Recognition of a helical surface on a nucleotidyltransferase domain

A phenylalanine lay at the center of the site, on a helical face where nonpolar side chains mingled with acidic ones. The target was a polymerase beta nucleotidyltransferase domain-containing protein from the Patescibacteria group, and the binder was a 70-residue minibinder.

Target sequence: MRLNAKPLKKNKVAIVFLFGSKITKTVHPGSDIDIGVVFEDEKLRIKKPSEVYGDLYQVFSKAFYTSAPDIVYLREAPLSLQFKAINEGKIIYQSSGKYLADYREEVMIKYFDFQFVEDCFNRVLLGKAS

Starting binder: SRERLRREFERLARRVEELMDALRSGEVSRDEAIDEAARLFSRMSFLAIAGPFGGEELARLKRRFVRAVL

The central residue, target F112, met the binder's second and third helices. Below, residues numbered up to 70 belong to the binder and higher numbers to the target. Each design was compared with the reference, the best design up to that point. All structures and effects on binding were calculated, and only experiments could confirm them.

The first design changed F to R at position 46 and V to A at position 66. F46, in helix 2, had rested against target F116, D119, C120 and R123, and V66, in helix 3, against E105, M108, I109 and F112. Predicted affinity rose, and this became the reference. R46 kept the F116 contact and formed a salt bridge with D119, plausibly outweighing repulsion from nearby R123. A66 reached only E105 and M108, while binder R63 gained packing against E105 and I109.

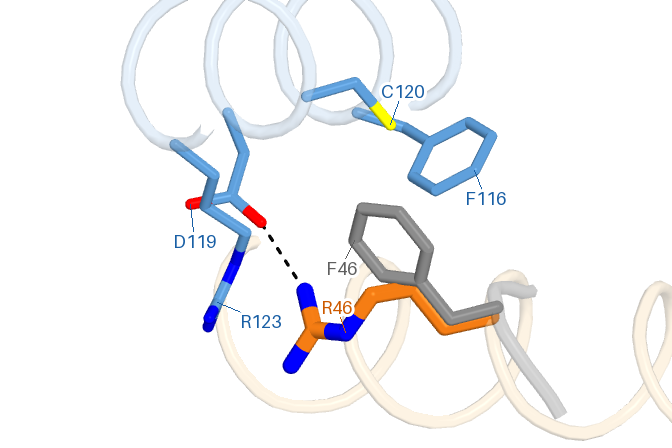
F to R at position 46, with the old side chain in gray, the new in orange, and target F116, D119, C120 and R123 in blue. Each close-up shows one of several predicted models, with close polar atoms joined by dashes; a bond that most other predictions lack is treated as absent in the text.

Next came S to N at position 42 and L to W at position 70. S42 had only grazed target Q115, F116 and D119, and L70, at the binder's tip, had touched R104. The pair was predicted to be beneficial and was carried forward. N42 lay against F116 and hydrogen-bonded to its backbone, W70 spread across I86, N87, R104 and M108, and binder R67 gained a salt bridge with D102. Both longer side chains probably filled underused space.

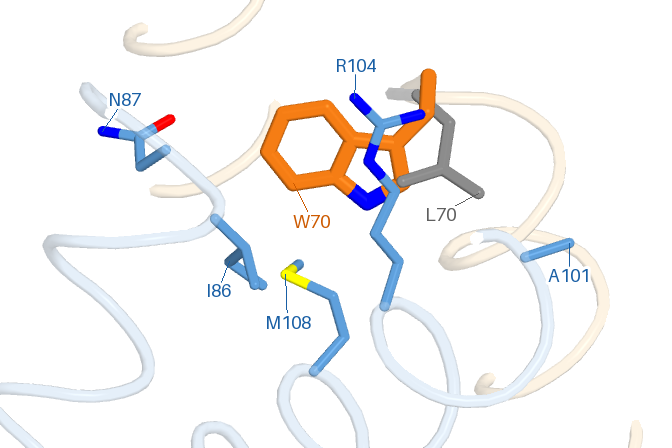
L to W at position 70, with target I86, N87, A101, R104 and M108.

R to F at position 30 was combined with Y in place of F at position 41. R30 had hydrogen-bonded to target N87, backbone included, and F41 had leaned on F112. The design was far inferior by the score. No reliable binding mode emerged, so the cause could only be inferred: phenylalanine cannot make arginine's hydrogen bonds, and tyrosine brings a hydroxyl to a nonpolar contact.

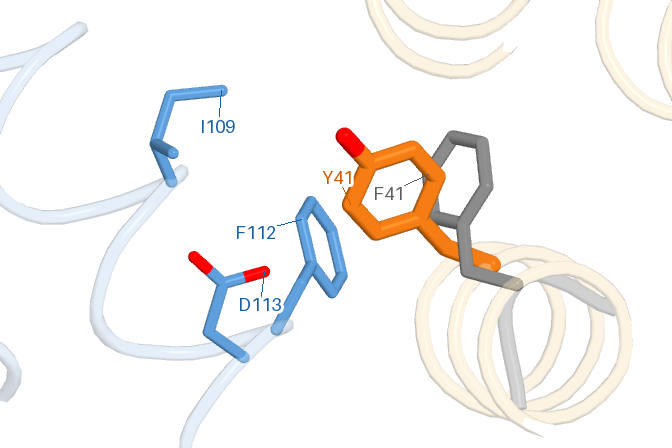
F to Y at position 41, overlaid on the reference pose, with target I109, F112 and D113.

In helix 3, F to I at position 65 accompanied A to L at position 66. F65 had contacted target F112, and A66 had sat against E105 and M108. Predicted affinity fell sharply, and the binder's placement became uncertain. Isoleucine may have covered F112 poorly, or leucine may have crowded the helices.

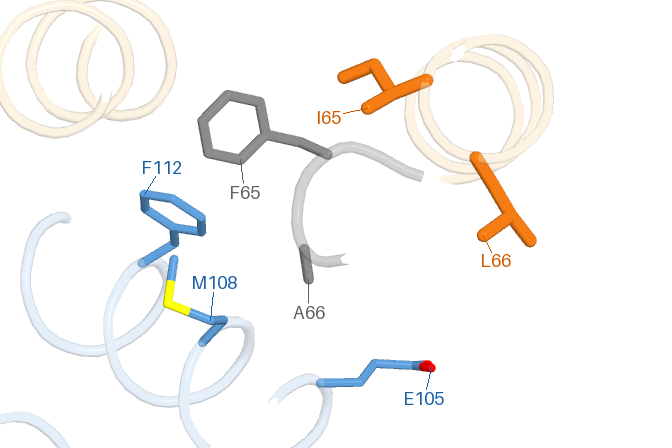
F to I at position 65 and A to L at position 66, overlaid on the reference pose, with target E105, M108 and F112.

Another design took R to K at position 63 and A to F at position 66. R63 had lain along target E105 and I109, beside A66 on E105 and M108. The combination was predicted to be strongly deleterious, yielding no dependable complex. Lysine preserved the charge, so the bulk of F66 or the loss of arginine's flat end group seemed likelier causes.

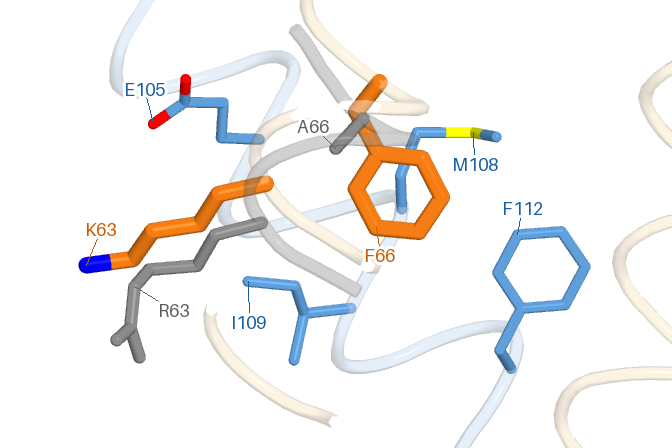
R to K at position 63 and A to F at position 66, with target E105, M108, I109 and F112.

F to I at position 41 and F to A at position 65 replaced rings that had both touched target F112. This design scored far below the reference. Its pose was unresolved, perhaps because smaller side chains could not enclose F112.

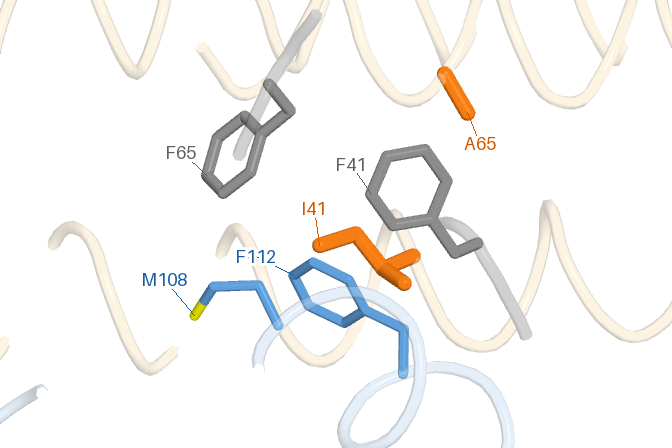
F to I at position 41 and F to A at position 65, overlaid on the reference pose, with target M108 and F112.

R to E at position 46 was paired with V in place of F at position 65. R46 had touched target F116 and paired with D119, while F65 had met F112. A large fall in predicted affinity followed, with no trustworthy pose. Glutamate could repel D119 despite the positive R123 nearby, and valine again removed a ring from F112.

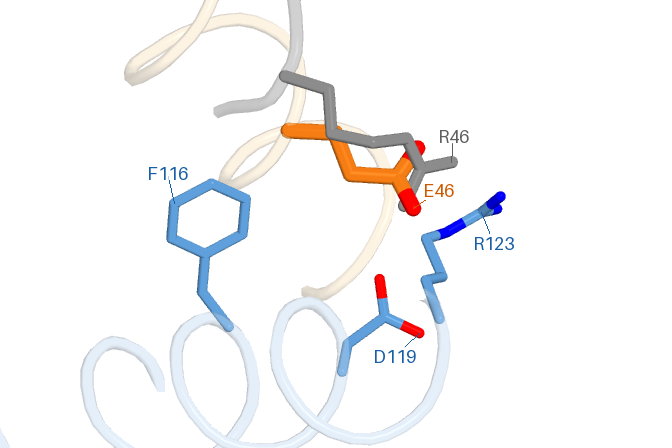
R to E at position 46, overlaid on the reference pose, with target F116, D119 and R123.

Helix 2 then received I to W at position 34 and A to Y at position 38. I34 had nestled against target F83 and M108, and A38 against F112. The pair was predicted to be highly deleterious. The binder found no settled position, possibly because large rings one turn apart held it off the surface.

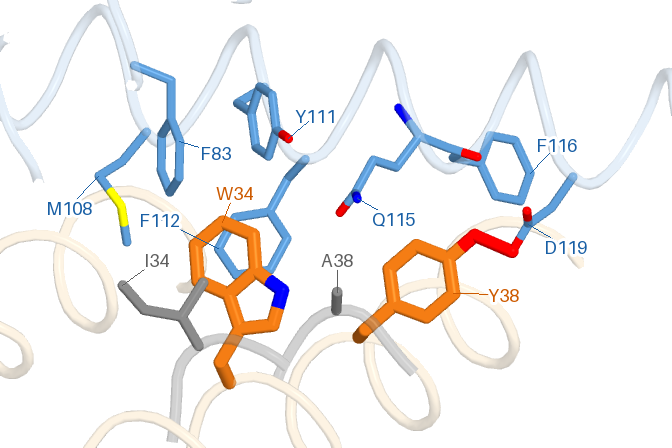
I to W at position 34 and A to Y at position 38, with target F83, M108, Y111, F112, Q115, F116 and D119.

I to W at position 34 was also tried with W to M at position 70. I34 had touched target F83 and M108, and W70 had covered I86, N87, R104 and M108. Predicted affinity dropped steeply, and docking was again doubtful. W34 was the common suspect, although methionine also gave up tryptophan's broad face.

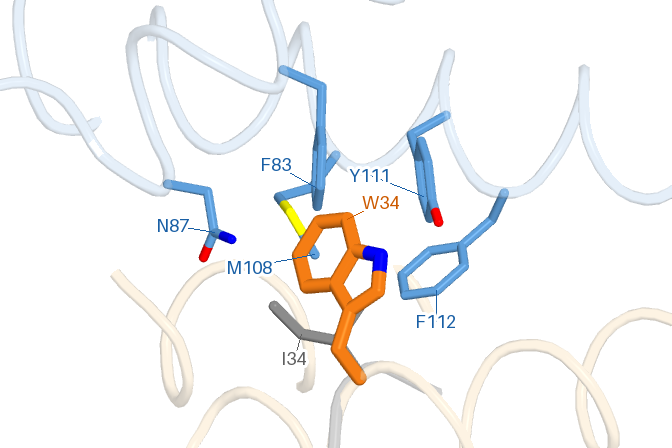
I to W at position 34, overlaid on the reference pose, with target F83, N87, M108, Y111 and F112.

The next substitutions were I to E at position 49 and R to N at position 63. I49 had contacted target F116, and R63 had contacted E105 and I109. By the score, the result was much inferior. No convincing complex formed; a carboxylate suits an aromatic neighbor poorly, and asparagine lacks arginine's reach and charge.

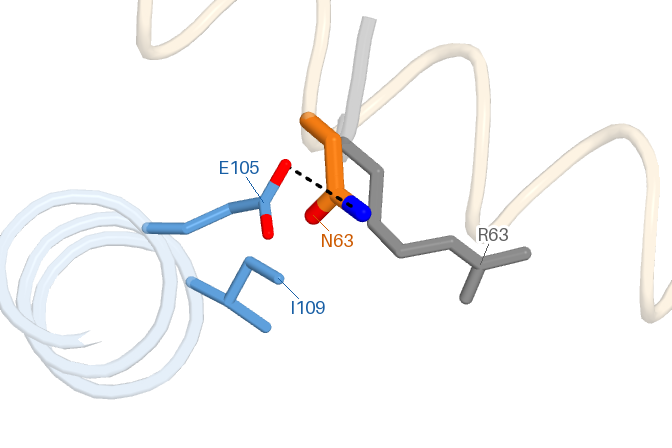
R to N at position 63, with target E105 and I109.

I to T at position 34 came with F to Y at position 41. I34 had rested on target F83 and M108, and F41 on F112. The predicted effect was severely deleterious, leaving the pose undefined. Each substitution put a hydroxyl into nonpolar packing, where shedding water may have been costly.

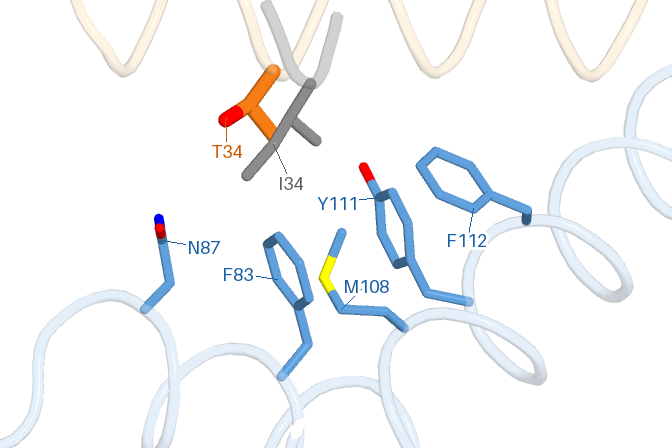
I to T at position 34, overlaid on the reference pose, with target F83, N87, M108, Y111 and F112.

R to Q at position 63 and R to G at position 67 altered the face of helix 3. R63 had lain against target E105 and I109; R67 had touched A101 and formed salt bridges with D102 and E105. Predicted affinity fell markedly. Q63 merely brushed its old partners, G67 made no lasting contact, and binder N42 and R46 lost hold of F116. Removing positive charge from this acidic patch may have loosened the whole interface, and glycine may also have weakened the helix.

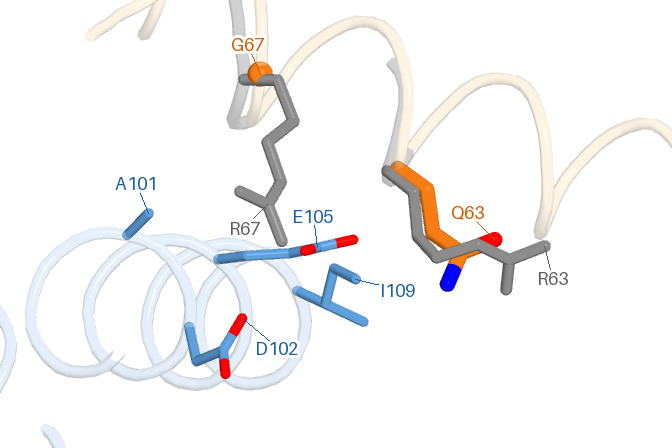
R to Q at position 63 and R to G at position 67, with target A101, D102, E105 and I109.

R to S at position 30 was tested alongside R to Q at position 63. R30 had hydrogen-bonded to target N87, and R63 had met E105 and I109. The design proved far inferior by the score and had no credible pose. Both replacements were polar, but perhaps too short to preserve those contacts.

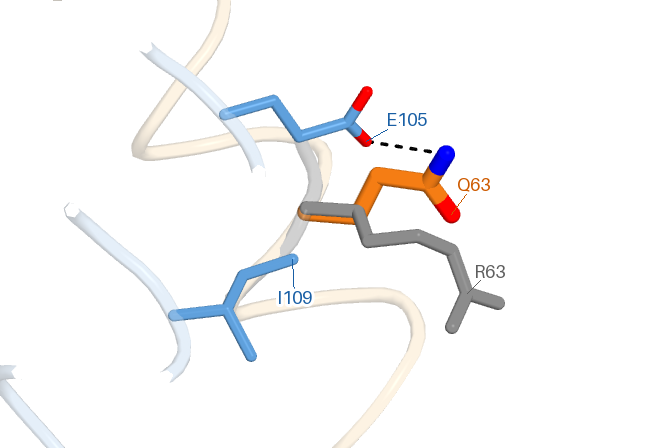
R to Q at position 63, with target E105 and I109.

L to M at position 5 was joined by A to I at position 38. L5, in helix 1, had no persistent target contact, while A38 had touched target F112. This design was superior by the score and became the reference. M5 stayed off the interface, I38 reached both F112 and Q115, and binder N42 gained contact with D119. Isoleucine probably filled space that alanine left open and tyrosine may have overfilled, though a contribution from M5 could not be excluded.

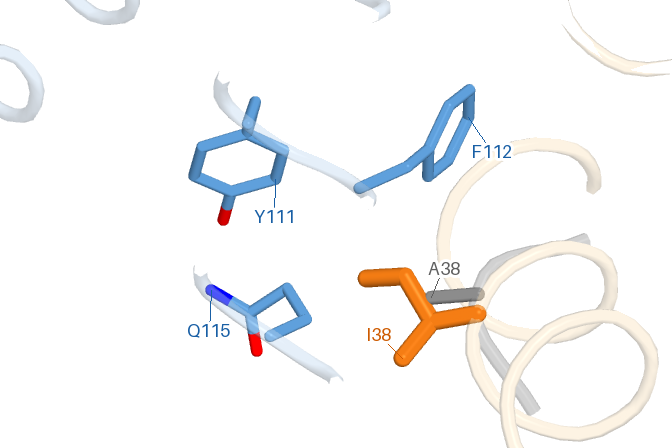
A to I at position 38, with target Y111, F112 and Q115.

S to A at position 45 was made together with A to F at position 66. S45 had adjoined target F116, and A66 had faced E105 and M108. Predicted affinity declined greatly, and no pose could be trusted. Crowding at position 66 would fit the earlier leucine and phenylalanine designs, but the loss of serine was not tested separately.

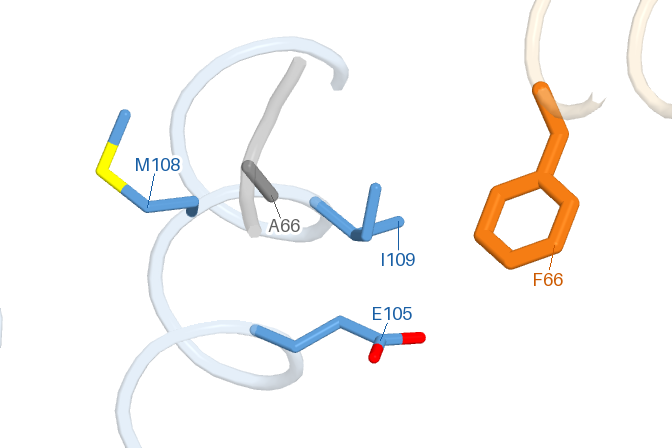
A to F at position 66, overlaid on the reference pose, with target E105, M108 and I109.

R to L at position 30 and R to N at position 63 replaced the side chains that had engaged target N87 and the E105–I109 patch, respectively. They were predicted to be strongly deleterious. The binding mode was indeterminate, as in the other designs lacking R30, consistent with a need for its hydrogen bonds, for the reach of R63, or both.

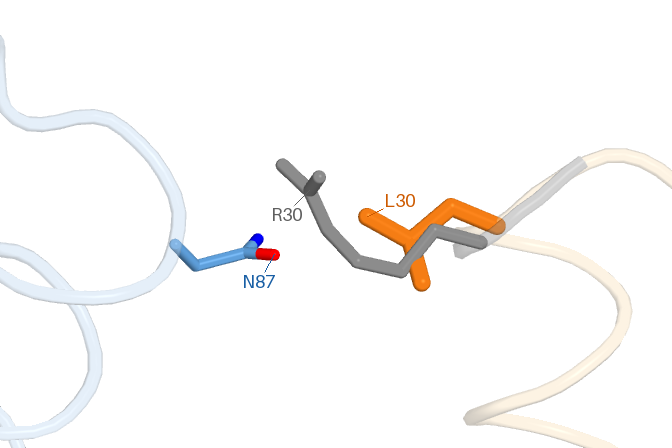
R to L at position 30, overlaid on the reference pose, with target N87.

The best design overall carried M5, I38, N42, R46, A66 and W70. It was far superior to the starting binder by the score, and its interface was predicted with confidence.

Final binder: SRERMRREFERLARRVEELMDALRSGEVSRDEAIDEAIRLFNRMSRLAIAGPFGGEELARLKRRFARAVW

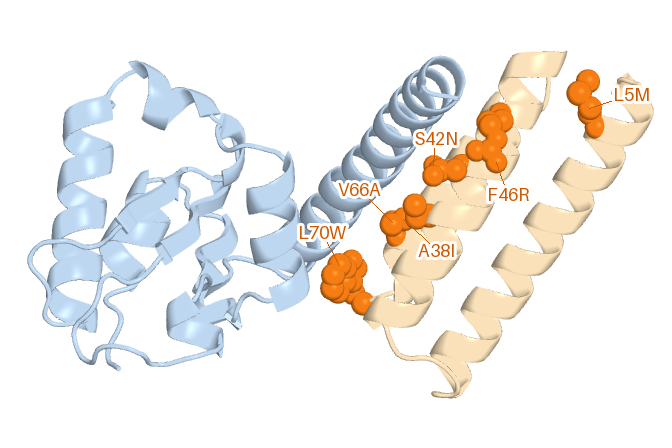
The final complex, with the target in pale blue, the binder in pale orange, and side chains that differ from the start as orange spheres.

Because substitutions came in pairs, individual preferences remained inferences. The predictions favored a nonpolar collar around target F112, built from binder A37, I38, F41 and F65, with K62 alongside pairing with D113. Target F116 was covered by N42, S45, I49 and R46, whose charge complemented D119. Around target M108, they favored a medium aliphatic residue at 34, a small one at 66 and a broad aromatic at 70. At the edges, they favored long, basic side chains: R30, which with D31 hydrogen-bonded to target N87, R63 along E105 and I109, and R67 against D102 and E105. They disfavored bulky rings at 34, 38 and 66, hydroxyls at 34 and 41, smaller side chains at 41 and 65, acids at 46 and 49, and replacement of the edge arginines.